The starting design is an 80-residue minibinder that lies against its target, the molybdopterin synthase sulfur carrier subunit of an Acidobacteriota bacterium, mainly through its second helix, with help from its third. Every structure and binding effect described here is computed, and none is measured.

Target sequence: MVTVRLFASLREAAGQADIELAWDSVASSRELFEELTRRFPALERFRPVTLVAVNEVCGNWQTPVSPGDRVAFFPPVSGGRV

Starting binder sequence: PSLAERIFEKYHRRFKRAVRRLLERGEADRDSLLRAAVQEFHRMGQELEREGIPEEIAAAVKAEAARKFRAIREETLRNQ

Predicted complex (target, then binder):
């Protein structure tokens, strides 16, 4: 199992903040997001701009994800201003 | 200092400032700190690319920043 946390507009698009996925092999963060998009198609439009952290370490689309990992996805547009 | 080091130091300072701001507002929780780190980490990565920093050097700078940003976040949480 992998635990996913979605932030801001990603959370709104999926309709929930926390998602558990069955994940039984090591794969890239990109592959994880693609699987997430199959379950929540509204996330697809965010794919080109989504930021990632794995186990609270800043990462990217190539960062590996293993069973038991906690993955956070963020959009580049935050609630912050200016 | 090299251009890559200057870029690292710029975003290191920006992140510390973001943390200070979160602390002053009473908003320095785990999620807010992680979000701030990921945002500054991403912006640093964009600047490294824009300035043409070679991939191997940029990768080393990113690895160091990820470690430093995590250390700052953990220390901040420990002190609350």
């Amino acid at each position: 199992m992998v635990t996913v946390r979605l932030f801001a507009s990603l959370r709104e698009a999926a309709g929930q903040a926390d998602i558990e996925l069955a994940w039984d092999s090591v794969a890239s963060s990109r592959e994880l997001f693609e699987e997430l998009t199959r379950r929540f198609p509204a996330l697809e439009r965010f794919r080109p701009v989504t930021l990632v952290a794995v186990n609270e370490v800043c990462g990217n689309w190539q960062t590996p994800v293993s069973p038991g990992d906690r993955v956070a996805f963020f959009p580049p547009v935050s609630g912050g201003r200016v | 200092p090299s251009l890559a080091e200057r870029i690292f130091e710029k975003y290191h300072r920006r992140f510390k400032r973001a943390v200070r701001r979160l602390l002053e507002r009473g908003e320095a929780d785990r999620d807010s700190l992680l979000r701030a780190a990921v945002q500054e980490f991403h912006r640093m990565g964009q600047e490294l690319e824009r300035e043409g920093i070679p991939e191997e050097i940029a990768a080393a700078v990113k690895a160091e920043a990820a470690r430093k940003f995590r250390a700052i976040r953990e220390e901040t949480l420990r002190n609350q």

On binder helix 2, Leu34, Arg35, Val38 and His42 cover a nonpolar patch formed by target strand residues Leu51, Ala53 and Phe74. Binder Asp31 forms a salt bridge with target Arg5. The target loop carrying Glu56, Val57 and Cys58 meets Arg30 and Phe41 from helix 2, and Arg70 and Arg73 from helix 3. Each variant mutates the parent, meaning the best binder so far, and is compared with it.

Binder Ala66, on helix 3, only grazes target Val57 and Cys58. Is Ala66Ile tolerated without loss of affinity?

Prediction: Yes, with affinity about unchanged. Ile66 rests against Val57 while binder Arg70 loses that contact, so one contact may simply replace another. The parent stays.

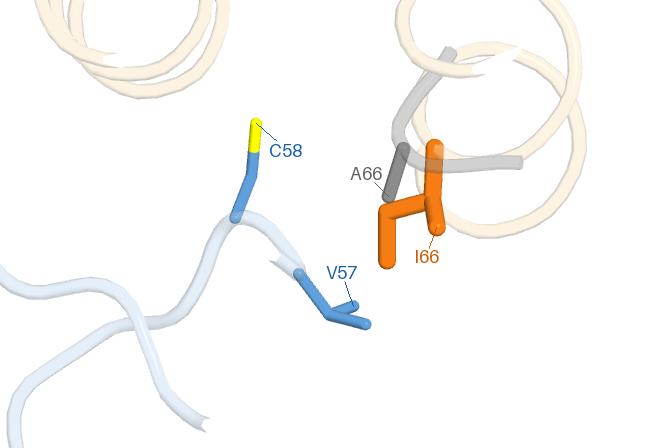
Ala66Ile beside target Val57 and Cys58, with the old side chain gray, the new one orange and target residues blue. Dashes in these pictures mark polar contacts in a single prediction; the text counts only contacts that most of the models share.

Binder Arg35, on helix 2, lies against target Phe74. Would one anticipate the Arg35Phe variant to bind less well than the parent?

Prediction: No, one would anticipate better binding. Phe35 touches both Phe74 and Val77, and this nonpolar surface probably prefers an uncharged neighbor. This variant becomes the parent.

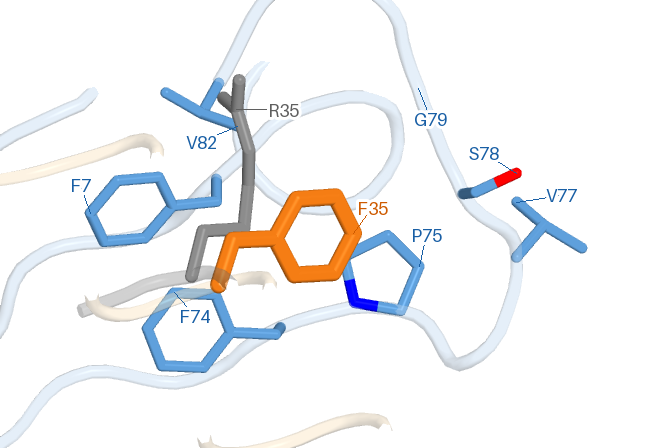
Arg35Phe with target Phe7, Phe74, Pro75 and Val77.

Binder Ala37, on helix 2, brushes target Cys58. Does the Ala37Gln variant bind less or more avidly than the parent?

Prediction: About equally avidly. Gln37 makes the same faint contact, and a few neighboring contacts slip without evident cost. The mutation is not kept.

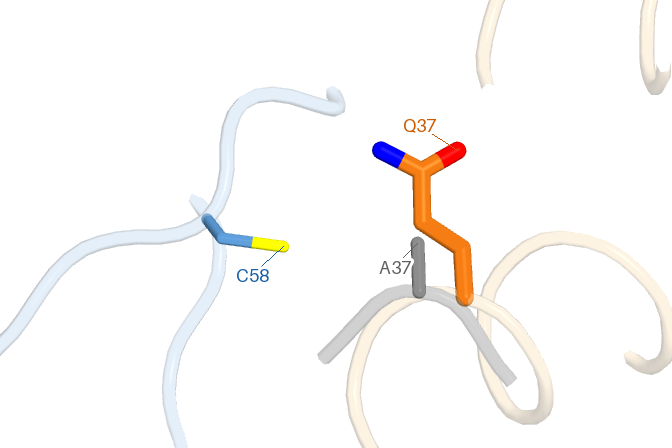
Ala37Gln near target Cys58.

Binder Leu34, on helix 2, nestles among target Ala53, Glu56 and Phe74. Is affinity preserved with Leu34Val?

Prediction: No, much affinity is lost, and the complex cannot be modelled reliably. The shorter, beta-branched valine probably fails to fill the space that leucine occupies. Leu34 stays.

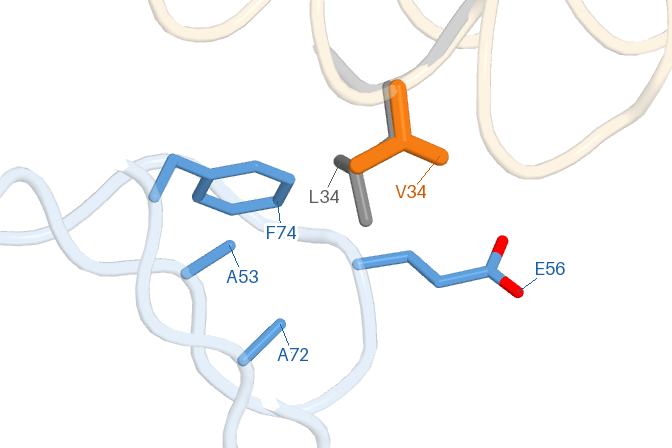
Leu34Val with target Ala53, Glu56, Ala72 and Phe74.

Binder Phe35 touches target Phe74 and Val77, while Phe41 touches target Cys58 and Gly59. Should Phe35Tyr with Phe41Leu be expected to weaken binding?

Prediction: Yes, weaker binding is anticipated. Tyr35 keeps Phe74 but trades Val77 for Phe7 and Val82, and Leu41 retains only Cys58. Either change could be responsible, and neither is kept.

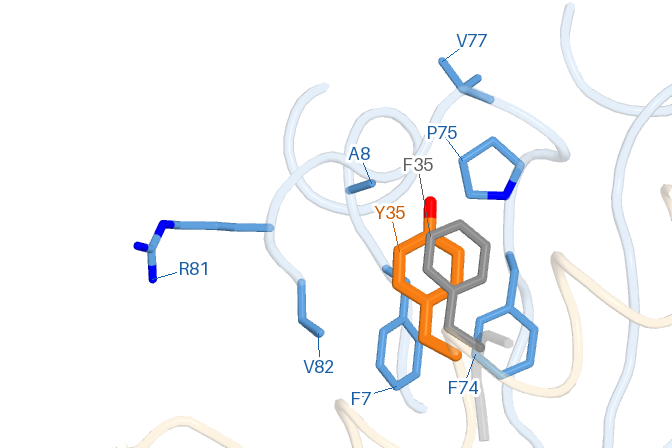
Phe35Tyr with target Phe7, Phe74, Val77 and Val82.

Binder Phe41 sits against target Cys58 and Gly59, and Arg70 against target Val57. Does the variant with Phe41His and Arg70Lys bind less or more avidly?

Prediction: More avidly. His41 keeps Cys58, Lys70 only skims target Asn55, Glu56 and Val57, and binder Arg43 gains a hydrogen bond to the backbone of target Val77. That bond may help, but the credit cannot be divided between the mutations. Both enter the parent.

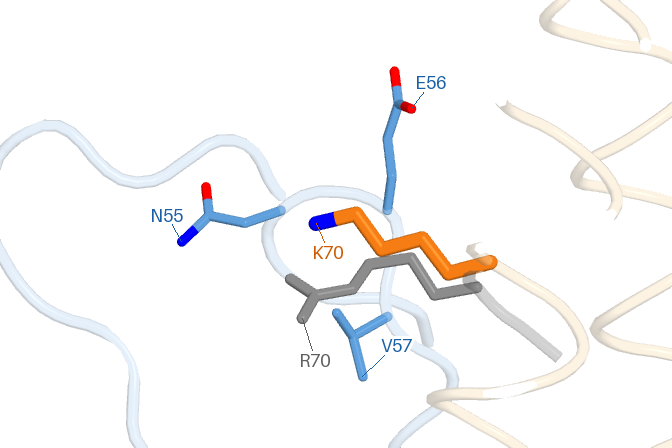
Arg70Lys beside target Asn55, Glu56 and Val57.

Binder His42 contacts target Leu51, and Ala66 lies at the fringe of target Val57 and Cys58. Are His42Phe and Ala66Leu tolerated together?

Prediction: No, affinity falls sharply. Phe42 still meets Leu51 and Leu66 reaches Cys58, so the contacts do not explain the loss. The pair is discarded.

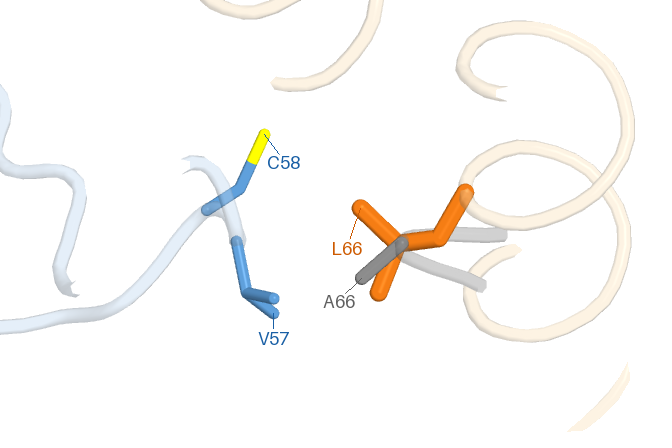
Ala66Leu beside target Val57 and Cys58.

Binder Leu34 contacts target Ala53, Glu56 and Phe74, and Arg73 hydrogen-bonds to the Glu56 backbone. Would one anticipate weaker binding from Leu34Lys with Arg73Asn?

Prediction: Yes, far weaker, and no trustworthy arrangement of the complex emerges. Burying a lysine charge on the nonpolar patch is a plausible cause, although Asn73 may contribute. The parent is unchanged.

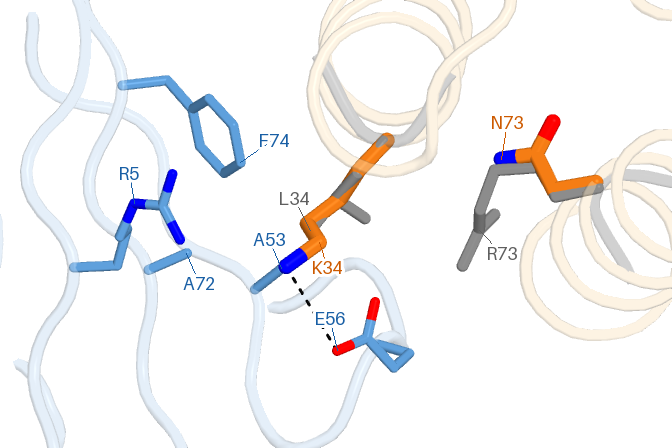
Leu34Lys and Arg73Asn with target Ala53, Glu56 and Phe74.

Binder Leu34 has the same three partners in the next variant, which carries Leu34Phe alone. Does it bind less or more avidly than the parent?

Prediction: Much less avidly. Phe34 keeps all three and adds target Ala72, but binder Arg30 no longer lies snugly against target Glu56. The ring may be too bulky for the site, and it is rejected.

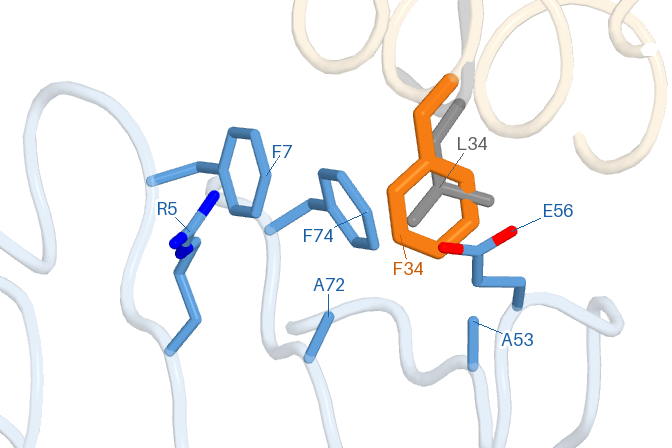
Leu34Phe with target Ala53, Glu56, Ala72 and Phe74.

Binder Arg30, on helix 2, leans on target Glu56 and forms a salt bridge with it. Is Arg30Tyr tolerated without loss of affinity?

Prediction: No, the loss is large. Tyr30 touches and hydrogen-bonds to Glu56 but cannot offset its charge, which probably matters more as binder Glu74 now sits close by. Binder Gln39 and Arg43 also lose contacts with the target loop from Pro75 to Val77. Arg30 stays.

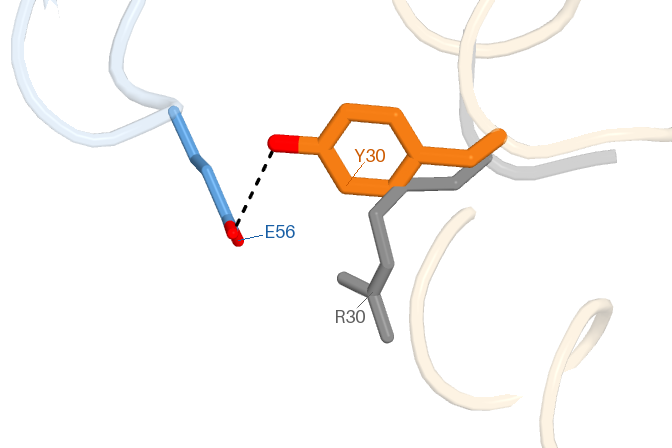
Arg30Tyr beside target Glu56.

Binder Phe35 lies over target Phe74, Pro75 and Val77, while Lys70 skims target Asn55 to Val57. Would Phe35Lys with Lys70Arg be expected to bind less well?

Prediction: Yes, much weaker binding is anticipated. Lys35 retains only Phe74, Arg70 meets Val57, and binder Gln39 lets go of the Pro75 to Val77 loop. A charge at position 35 may again be unwelcome, though neither mutation is tested alone. Both are dropped.

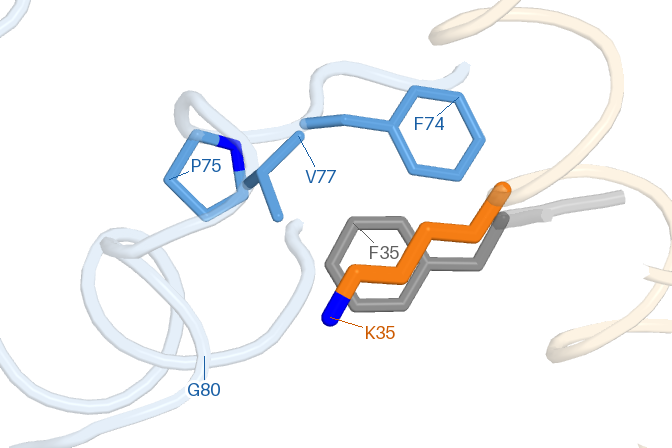
Phe35Lys with target Phe74, Pro75 and Val77.

Binder Arg73, on helix 3, donates a hydrogen bond to the backbone of target Glu56. Does the Arg73Gln variant bind less or more avidly?

Prediction: Far more avidly. Gln73 hardly reaches Glu56, but binder Lys70 now settles against that residue, Ala66 against target Cys58 and Asp31 against target Arg5. Removing a long cation from a crowded spot may let the helices seat better. This variant becomes the parent.

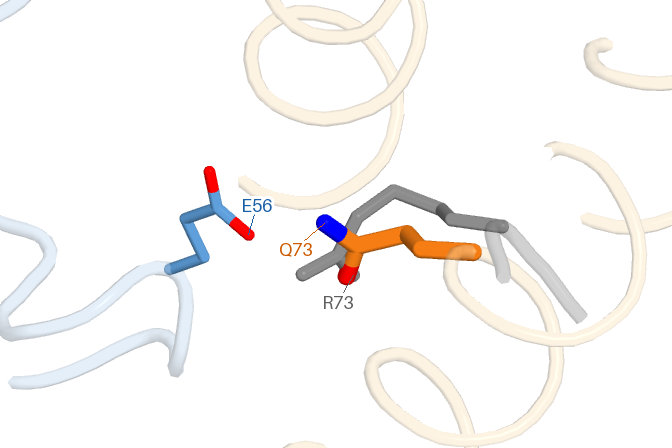
Arg73Gln near target Glu56.

In this parent, binder Leu34 still meets target Ala53, Glu56 and Phe74. Is Leu34Phe tolerated in this setting?

Prediction: No, affinity again drops steeply. Phe34 adds target Phe7 and Ala72, while binder Arg30, Asp31 and Gln39 each lose a contact. The larger ring seems to gain contacts at its neighbors' expense, and leucine stays.

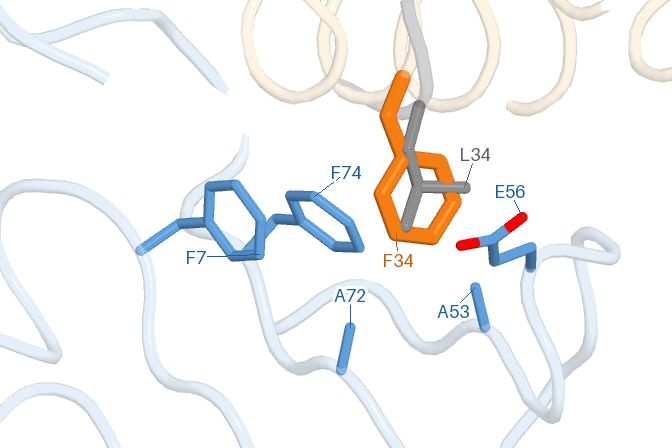
Leu34Phe with target Phe7, Ala53, Glu56, Ala72 and Phe74.

Binder Phe35 touches target Phe74 and Val77. Would one anticipate the Phe35Ser variant to bind less well than the parent?

Prediction: No, comparable binding is anticipated. Ser35 keeps only Phe74, so the ring appears dispensable here, and the earlier gain may owe more to removing arginine. The parent retains Phe35.

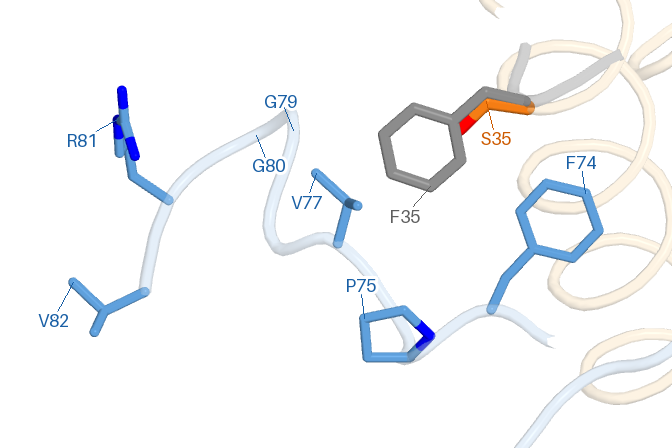
Phe35Ser with target Phe74, Pro75 and Val77.

Binder Ala37 makes only glancing contact with target Cys58. Does the Ala37Arg variant bind less or more avidly?

Prediction: Much less avidly. Arg37 forms a salt bridge and a backbone hydrogen bond with target Glu56, but binder Leu34 loses Ala53, Phe35 loses Val77 and Ala66 loses Cys58. Unlike glutamine, arginine adds a charge where binder Arg30 and Lys70 already serve Glu56, which may disturb the fit. Ala37 stays.

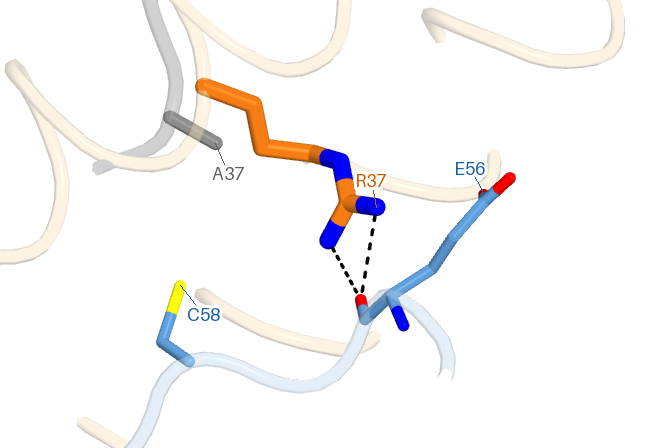
Ala37Arg with target Glu56 and Cys58.

Binder Ser32 has no lasting target contact, whereas Val38 sits among target Leu51, Cys58 and Phe74. Are Ser32Trp and Val38Trp tolerated together?

Prediction: No, affinity is greatly reduced, and the binder's placement becomes uncertain. Tryptophan probably cannot fit the enclosed site at position 38, although Trp32 is not ruled out as a cause. Neither is kept.

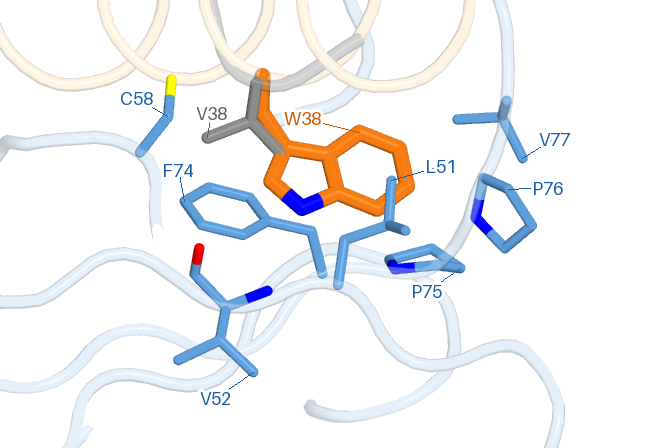
Val38Trp laid onto the parent's pose, with target Leu51, Cys58 and Phe74.

Binder Ser32 stands clear of the target, and Ala37 brushes target Cys58. Would one anticipate weaker binding from Ser32Thr with Ala37Val?

Prediction: Yes, far weaker. Thr32 reaches target Val82 and Val37 still just grazes Cys58, while binder Leu34, Ala66 and Lys70 each lose a contact. Branching close to the backbone may upset the helix or its seating. The parent stands.

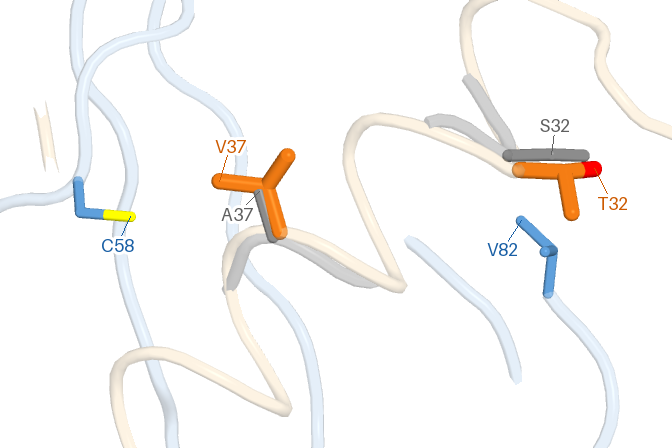
Ser32Thr and Ala37Val with target Cys58 and Val82.

Binder Lys70 rests on target Glu56 and Val57 and forms a salt bridge with Glu56. Does the Lys70Ile variant bind less or more avidly?

Prediction: Much less avidly. Ile70 touches both residues but cannot form the salt bridge, which suggests that the charge matters. Lys70 stays.

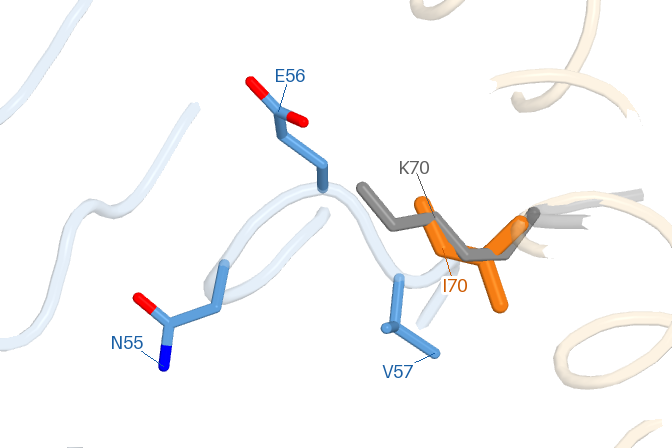
Lys70Ile beside target Asn55, Glu56 and Val57.

Binder Ser32, on helix 2, has no steady partner on the target. Is Ser32Thr tolerated on its own?

Prediction: Yes, with affinity about unchanged. Thr32 has no steady partner either, which points to Ala37Val, alone or in combination, as the source of the earlier pair's loss. The parent is retained.

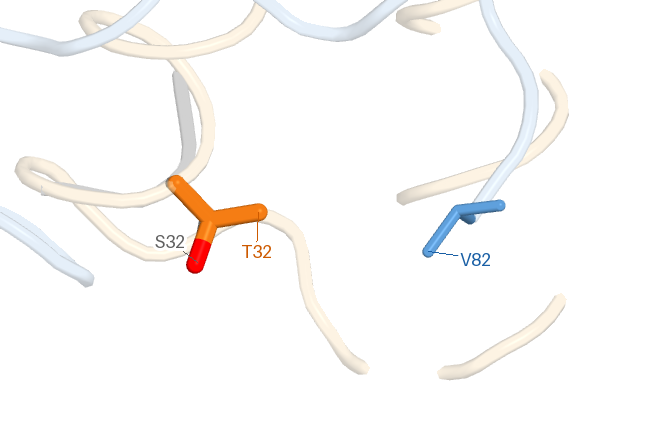
Ser32Thr near target Val82.

The best design carries Arg35Phe, Phe41His, Arg70Lys and Arg73Gln. It is predicted to bind far better than the starting design, through a confidently modelled interface.

Final binder sequence: PSLAERIFEKYHRRFKRAVRRLLERGEADRDSLLFAAVQEHHRMGQELEREGIPEEIAAAVKAEAARKFKAIQEETLRNQ

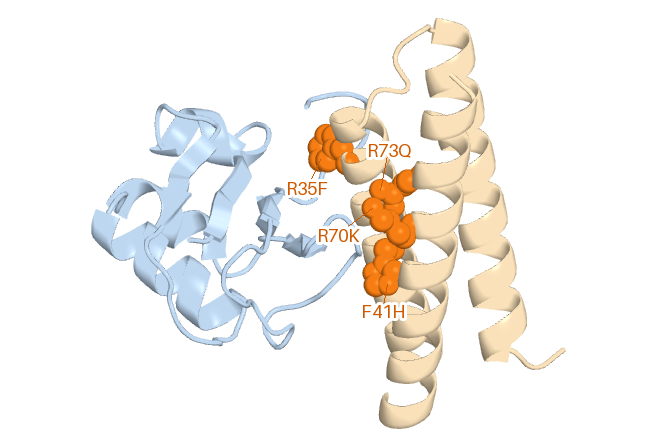
The final complex, with the target pale blue, the binder pale orange and side chains that differ from the start as orange spheres.

The predictions favor closely fitted aliphatic side chains over the target's Leu51, Ala53 and Phe74 patch. Binder position 34 wants leucine over both smaller valine and larger phenylalanine, and Val38 sits beside it. Position 35 accepts phenylalanine or serine, and appears to dislike a positive charge. His41 and Ala66 meet target Cys58, and His42 meets Leu51, though the need for these particular side chains is not established.

Around that core, the predictions favor binder Arg30 and Lys70 paired with target Glu56, and neutral glutamine over arginine at position 73. The best design also pairs binder Asp31 with target Arg5, and uses Gln39 and Arg43 to hydrogen-bond to the backbone of the target's Pro75 to Val77 loop. They argue against removing either cation that pairs with Glu56, against arginine or probably valine at position 37, and against added bulk in the core, even when it brings new contacts.